Changing a minibinder against a DUF952 domain-containing protein

The target is a DUF952 domain-containing protein from Acidobacteriota.

Target sequence: MSIYHIVDPETWEALEDSEPYAAGSLETEGFIHCSFKHQLAGVLERYYKGSGRLVILEIDPERLDVELVTEPSTGGEEYPHIYGKINKEAVCGTMNVLAPEDD

Starting binder sequence: SRARTRRQIEQTQRRIPRAQFSIPIHQAMYRQDARELAALRRSRRRSRARERQLEMFMRDHAAGVPALHEYLQRLRARLRALRRRYGQ

Backbone model:
């Protein structure tokens, strides 16, 4: 089943075609934050209000070349975490979305 | 198989220090958000939306800590069970 990662458009659009993606959290936390499909709306609502345009990466876990671990994270719920850079071959789709507006 | 059990042991062993490392990160993020919230409340440019967001981030980081402690308990129990199987 696909997992999803939220990235700002400028970061995503700046990558070279074969360049693997490294989120800032890889340095600071040791992994890249991802979501299952049912978690995605809640993540956007809780953490991305007011962020404007976002890109959502759809990732095929079977094509990753690093470890994927589902474990507790922010809020205490389990989330999929990628322990390394995301190879472009694992990105099977992208979606442009507008983050929820601030209250 | 014995080789599969060894791989499961190594995998579980790697996850323990990763989860241990995440706990102080959540605690540090909680403290950073608390400092920002306090500064925002003192500011002439207050934003109730941002205050609510910071309060929610703090709750979420605080909730992550006990969940990670429970997860660590499960990982350690799993490691003990795998080692018993491997030692048979």
């Amino acid at each position: 089943m696909s997992i999803y990662h939220i990235v700002d458009p400028e970061t995503w659009e700046a990558l070279e075609d074969s360049e693997p993606y490294a989120a800032g959290s890889l340095e600071t936390e040791g992994f890249i934050h991802c979501s299952f499909k049912h978690q995605l709306a809640g993540v956007l609502e809780r953490y991305y209000k007011g962020s404007g345009r976002l890109v959502i990466l759809e990732i095929d876990p079977e094509r990753l070349d690093v470890e994927l671990v589902t474990e507790p994270s922010t809020g205490g719920e389990e989330y999929p975490h990628i322990y390394g850079k995301i190879n472009k071959e694992a990105v099977c789709g992208t979606m442009n979305v507008l983050a929820p507006e601030d209250d | 198989s014995r080789a599969r059990t060894r791989r499961q042991i190594e995998q579980t062993q790697r996850r323990i220090p990763r989860a241990q490392f995440s706990i102080p990160i959540h605690q540090a993020m909680y403290r950073q958000d608390a400092r920002e919230l306090a500064a925002l409340r003192r500011s002439r440019r207050r934003s109730r939306a941002r205050e609510r967001q910071l309060e929610m981030f703090m709750r979420d980081h605080a909730a992550g800590v006990p969940a990670l402690h429970e997860y660590l308990q499960r990982l350690r129990a799993r490691l003990r069970a795998l080692r018993r199987r491997y030692g048979q």

All structures and binding effects here come from computation rather than measurement.

The first design, A49K+Y71F, scores below the starting binder, which remains the working design. On the binder's second helix, Lys49 gains a salt bridge to target Asp102, where alanine only grazed Asp103. Phe71 rests against target Glu71 and Pro72 just as tyrosine did. These contacts do not explain the drop, but they show that adding a salt bridge does not guarantee progress.

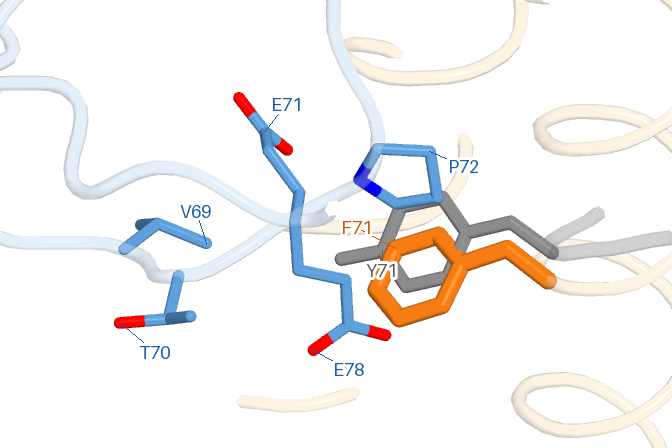
Y71F near target Val69, Glu71, Pro72 and Glu78, with the old side chain gray, the new one orange and target residues blue. In every panel, a dashed line is a polar contact in that particular model; the text goes by what most predictions agree on, which may be fewer bonds.

D60S+L68Y brings a large predicted loss. In the working design, binder Asp60 forms a salt bridge with target Arg46, hydrogen-bonds to Tyr47 and lies against the loop at Thr74 and Gly75, while binder Leu68 touches target Pro72. The variant cannot be placed reliably. Serine's lack of charge is a plausible cause, though the bulkier tyrosine may contribute.

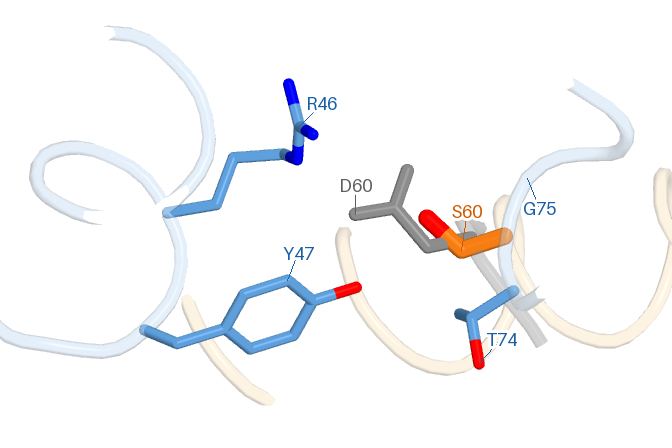
D60S with target Arg46, Tyr47, Thr74 and Gly75.

With H26L+A63Q+Y71W, the modelled interface deteriorates sharply. The original binder residues all lie along one stretch of the target: His26 on Thr74, Ala63 on Gly75, and Tyr71 on Glu71 and Pro72. Glutamine and tryptophan may crowd this surface, but the variant's position is too uncertain to tell.

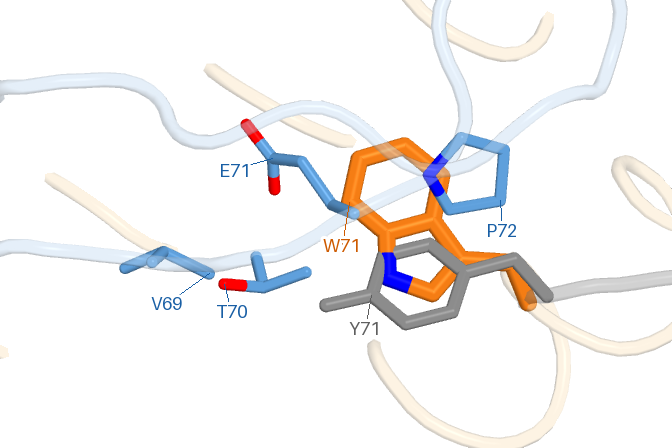
Y71W beside target Val69, Thr70, Glu71 and Pro72.

H26L+M56Q+L68I scores far below the working design. Binder Ile68 still meets target Pro72, but Leu26 only brushes the Thr74 loop, and Gln56 gives up methionine's contact with target Arg46. Binder Phe57 and Asp60 also lose their packing and hydrogen bond, respectively, with target Tyr47. New hydrogen bonds from binder Gln53 and His61 apparently cannot make up for this.

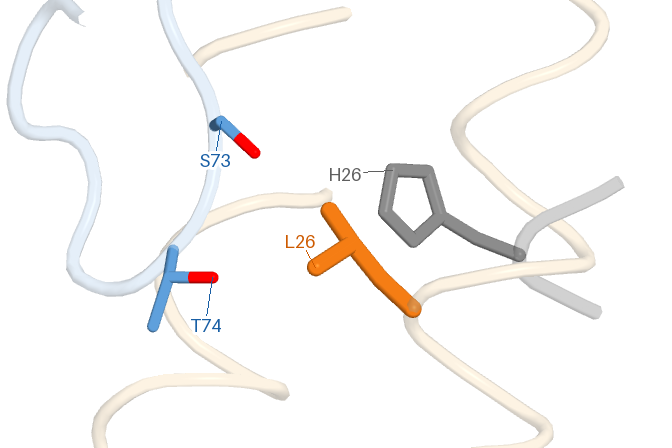
H26L next to target Ser73 and Thr74.

Next, R18M+R52G+A67L gives a large predicted loss. Arg18, on the binder's first helix, normally pairs with target Glu67 and leans on Tyr83, and methionine cannot supply its charge. Glycine at binder position 52 may loosen the second helix, and leucine may not fit where binder Ala67 meets target Gly76. No dependable bound structure emerges to distinguish these possibilities.

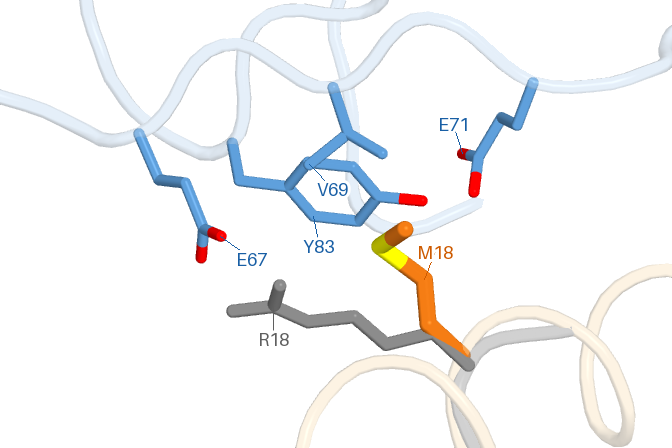
R18M, overlaid on the working design's pose, with target Glu67, Val69, Glu71 and Tyr83.

The modelled interface deteriorates greatly under R14A+H61F+R74V. Binder Arg14 and Arg74 had formed salt bridges with target Glu67 and Glu78, respectively, whereas His61 had only skimmed target Thr74. The new contacts are uncertain, but removing positive charges that face acidic strand residues is a reasonable suspect.

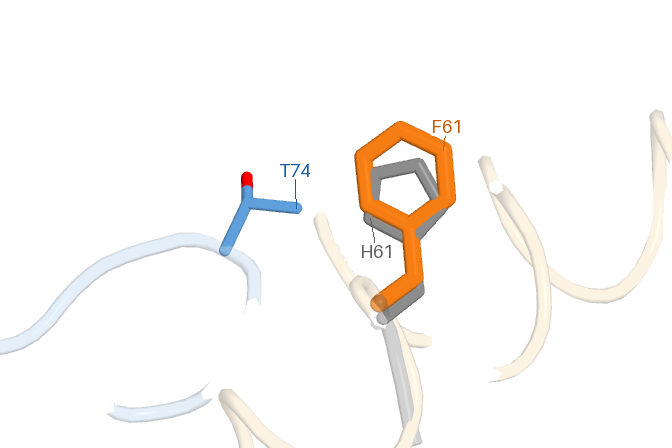
H61F, overlaid on the working design's pose, near target Thr74.

Q11A+R18H+D60T scores far below the working design. Binder Gln11 had little contact to lose, but Arg18 and Asp60 held salt bridges to target Glu67 and Arg46. Histidine is shorter than arginine and mostly neutral, and threonine is uncharged, so both pairings probably suffer. The prediction settles on no clear arrangement that could confirm this.

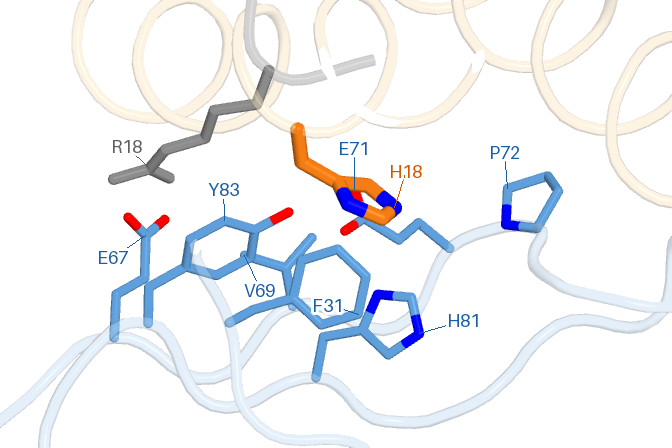
R18H, overlaid on the working design's pose, among target Phe31, Glu67, Val69, Glu71, His81 and Tyr83.

For R15L+L68I, the result is a predicted loss. Binder Leu15 preserves arginine's packing against target Val69 but drops the salt bridge to Glu67. Binder Ile68, which branches closer to the backbone than leucine, now hardly reaches target Pro72. Either the missing charge or the looser fit could be responsible.

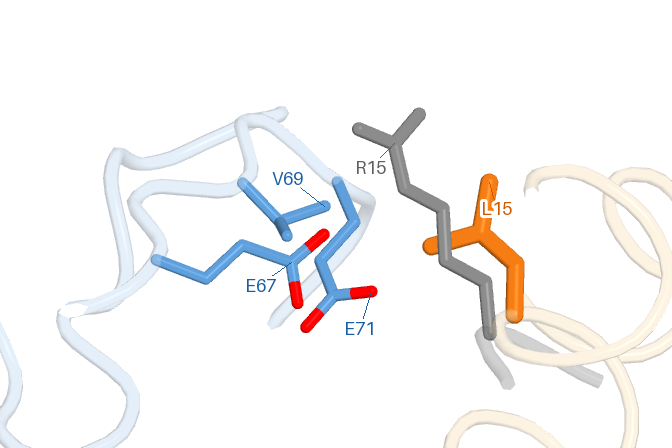
R15L with target Glu67, Val69 and Glu71.

R18M+R52I+M56I makes the modelled interface deteriorate severely, leaving no trustworthy placement. The binder again loses the charge that Arg18 offers target Glu67. It also trades the flexible Met56, which lay against target Arg46, for a shorter, branched residue. Binder Arg52 was only marginally in contact, although its share of the loss cannot be separated out.

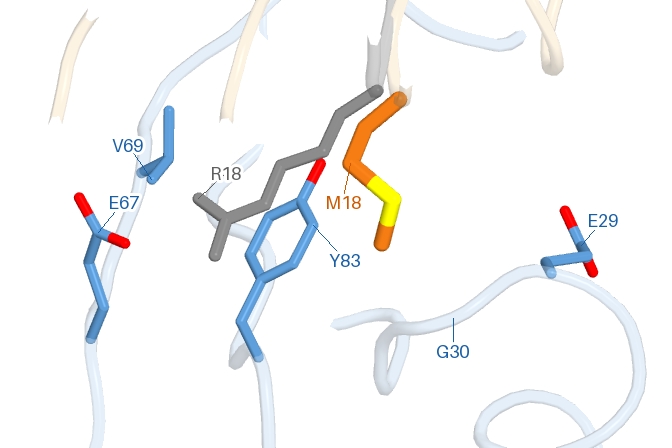
R18M near target Glu29, Gly30, Glu67, Val69 and Tyr83.

F21D+D60S produces a large predicted loss. Binder Ser60 keeps the backbone hydrogen bond to target Gly75 but loses aspartate's links to Arg46 and Tyr47 and its packing on the loop. This suggests that the carboxylate matters. Binder Asp21 makes no lasting contact, however, and may itself be repelled by target Glu29, which phenylalanine lightly touched.

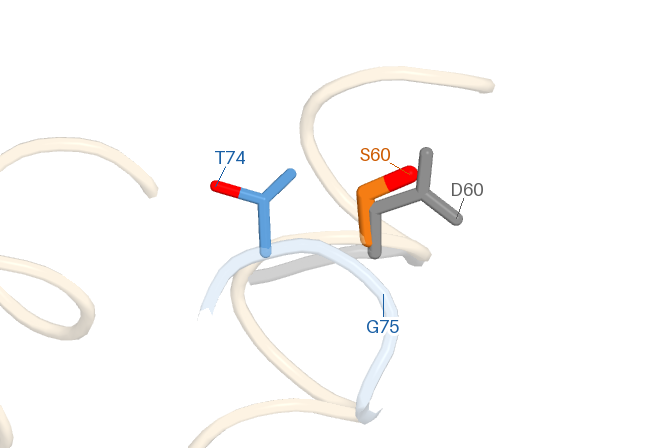
D60S by target Thr74 and Gly75, with the old binder overlaid on the new pose.

F21H+H26Q scores above the starting binder and becomes the working design. Binder Gln26 retains the packing against target Thr74 and adds a hydrogen bond to it, as suits a flexible amide beside a polar loop. Binder His61 also settles against Thr74 as Asp60 leaves it. Since His21 has no stable contact with the target, glutamine is the likelier contributor, though neither change is tested alone.

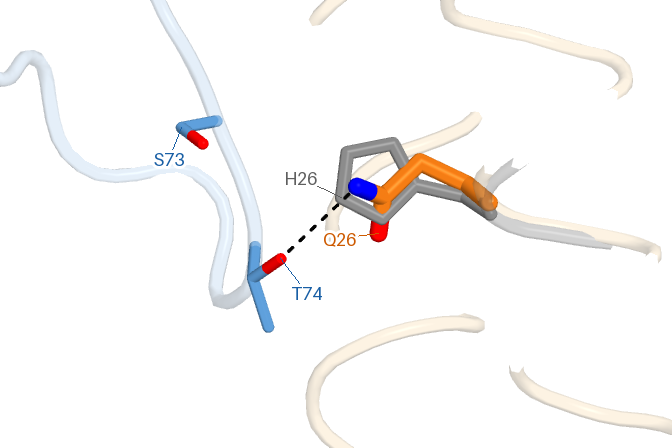
H26Q beside target Ser73 and Thr74.

Adding I25F+M29Q+R83L yields a predicted gain, and all three changes carry forward. Binder Phe25 takes over isoleucine's contact with target Glu29, perhaps offering a broader face to the glutamate's carbon chain. Binder Gln29 loses methionine's contact with that same residue, Asp60 loses some packing against target Tyr47, and binder position 83 stays out of the interface. The contacts alone do not account for the gain.

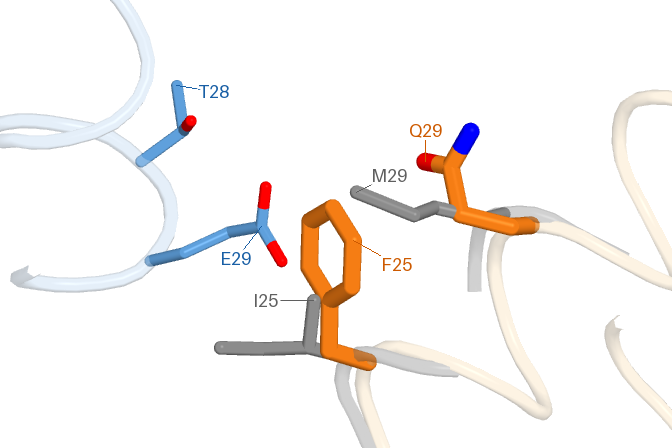
I25F and M29Q with target Thr28 and Glu29.

With T5I+P24Q+P66A, the modelled interface improves, and this becomes the working design. None of these positions contacts the target steadily, before or after. Yet binder His21 now hydrogen-bonds to the backbone of target Thr28 and rests on Glu29, and binder Ala67 reaches target Pro72, while His61 leaves target Thr74. Proline disrupts helical hydrogen bonding, so removing one from each helix may let nearby residues sit better.

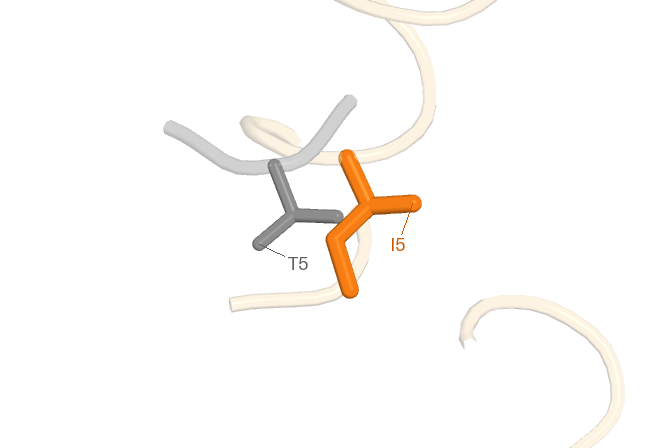
T5I, with no target residue close enough to draw.

R18M+Q26T+Y71F scores far below this new working design. The changes remove binder Arg18's charge beside target Glu67, shorten the side chain that bonds to target Thr74, and strip the hydroxyl from binder Tyr71, which by now hydrogen-bonds to target Glu71. Several polar links are thus at risk together, but the variant docks too uncertainly to show which fail.

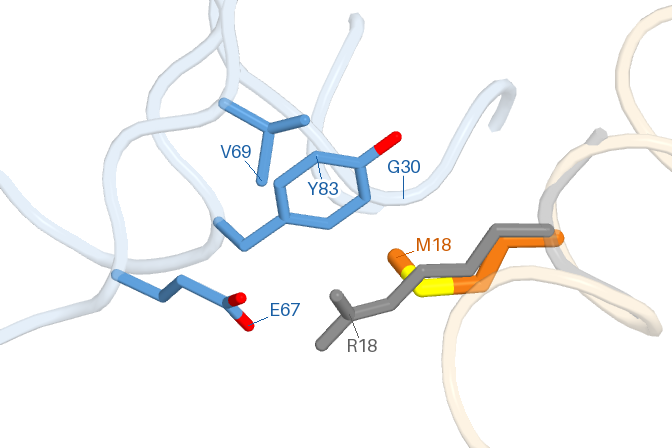
R18M, overlaid on the working design's pose, with target Gly30, Glu67, Val69 and Tyr83.

Y71F+R74H leads to a predicted loss. Binder Phe71 still covers target Glu71 and Pro72 but cannot make tyrosine's hydrogen bond. Binder His74 has no persistent contact in place of arginine's salt bridge to target Glu78. Ring packing alone seems a poorer match for this acidic patch than packing supported by polar partners.

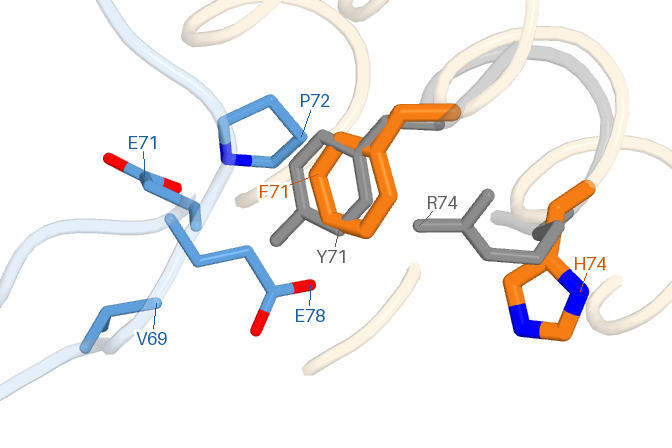
Y71F and R74H near target Val69, Glu71, Pro72 and Glu78.

Under R18F+Q26F, the modelled interface deteriorates badly. Both rings find surfaces: binder Phe18 on target Phe31, Glu71 and His81, and binder Phe26 on target Ser73 and Thr74. But the salt bridge and hydrogen bond made by the old side chains disappear, and binder His21 and Phe25 lose their hold on target Thr28 and Glu29. The aromatic contacts appear to come at the price of shifting the binder.

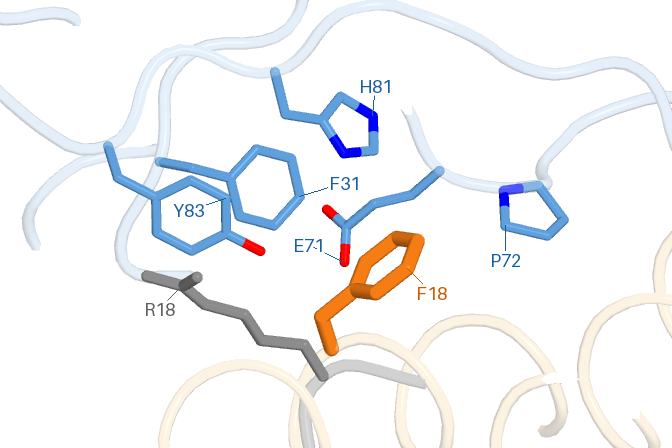
R18F among target Phe31, Glu71, Pro72, His81 and Tyr83, with the old binder overlaid on the new pose.

R15A+R18V+F25Y scores below the working design. Binder Val18 nestles against target Phe31 and Tyr83, and binder Tyr25 keeps the contact with target Glu29. Both replaced arginines had paired with target Glu67, however, and Ala15 no longer reaches target Val69. The drop is milder than in other designs that replace Arg18, possibly because valine's compact packing partly compensates.

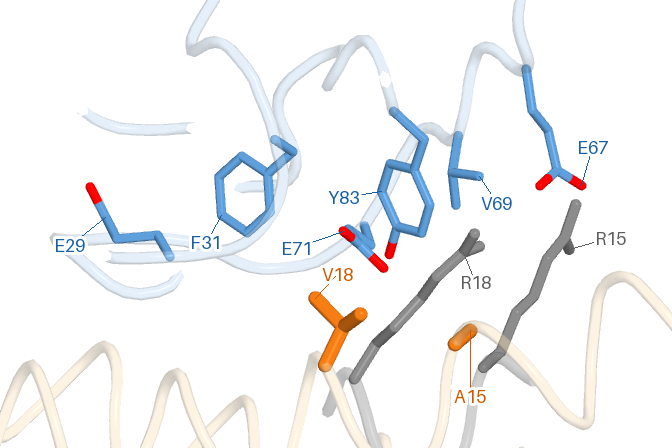
R18V and R15A with target Glu29, Phe31, Glu67, Val69, Glu71 and Tyr83.

F25K+Q26S registers a predicted loss. Lysine might seem a natural partner for target Glu29, but binder Lys25 only grazes it and forms no salt bridge. Binder Ser26 is apparently too short to hold target Thr74, and His21 loses its hydrogen bond to the target backbone. An opposite charge nearby does not ensure a pairing.

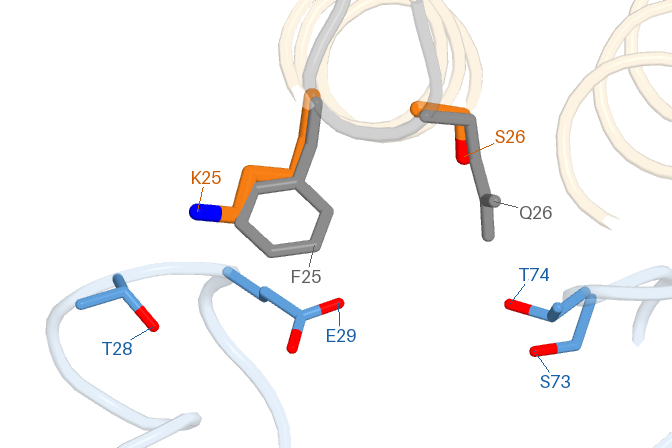
F25K and Q26S beside target Thr28, Glu29, Ser73 and Thr74.

The best design overall therefore carries T5I+F21H+P24Q+I25F+H26Q+M29Q+P66A+R83L. It scores far above the starting binder, and its interface is predicted with confidence.

Final binder sequence: SRARIRRQIEQTQRRIPRAQHSIQFQQAQYRQDARELAALRRSRRRSRARERQLEMFMRDHAAGVAALHEYLQRLRARLRALLRRYGQ

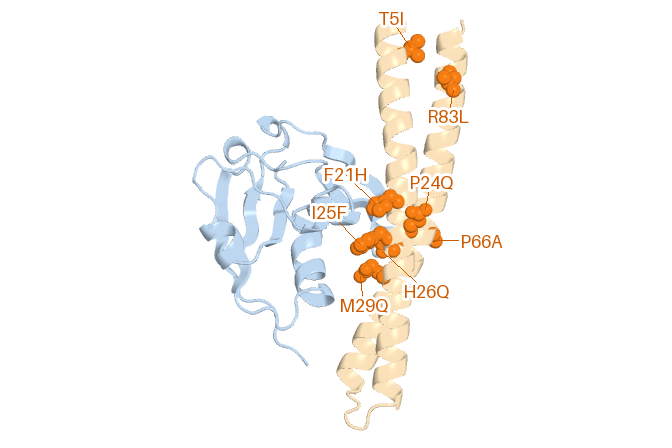
The whole final complex, with the target pale blue, the binder pale orange and side chains that differ from the start as orange spheres.

Against this target, the predictions favor a binder that matches its exposed charges. On the first helix, that means arginines at positions 14, 15 and 18 around target Glu67. On the second, it means Asp60 facing target Arg46 and Tyr47, and Arg74 facing target Glu78. Every design replacing Asp60 shows a large predicted loss, as do nearly all replacing Arg18, although other changes always accompany them.

Around these charges, the favored binder has His21 at the backbone of target Thr28, Phe25 against Glu29, a long hydrogen-bonding Gln26 at Thr74, and Tyr71 offering both ring and hydroxyl to Glu71. It keeps Met56, Phe57 and Leu68 as nonpolar packing for target Arg46, Tyr47 and Pro72, and small alanines at 63 and 67 opposite the target's glycines. Helices free of prolines at 24 and 66 also appear to help. The predictions weigh against shortening the side chain at 26 and against trading the established salt bridges and hydrogen bonds for hydrophobic bulk, even where the new side chain finds a surface to rest on.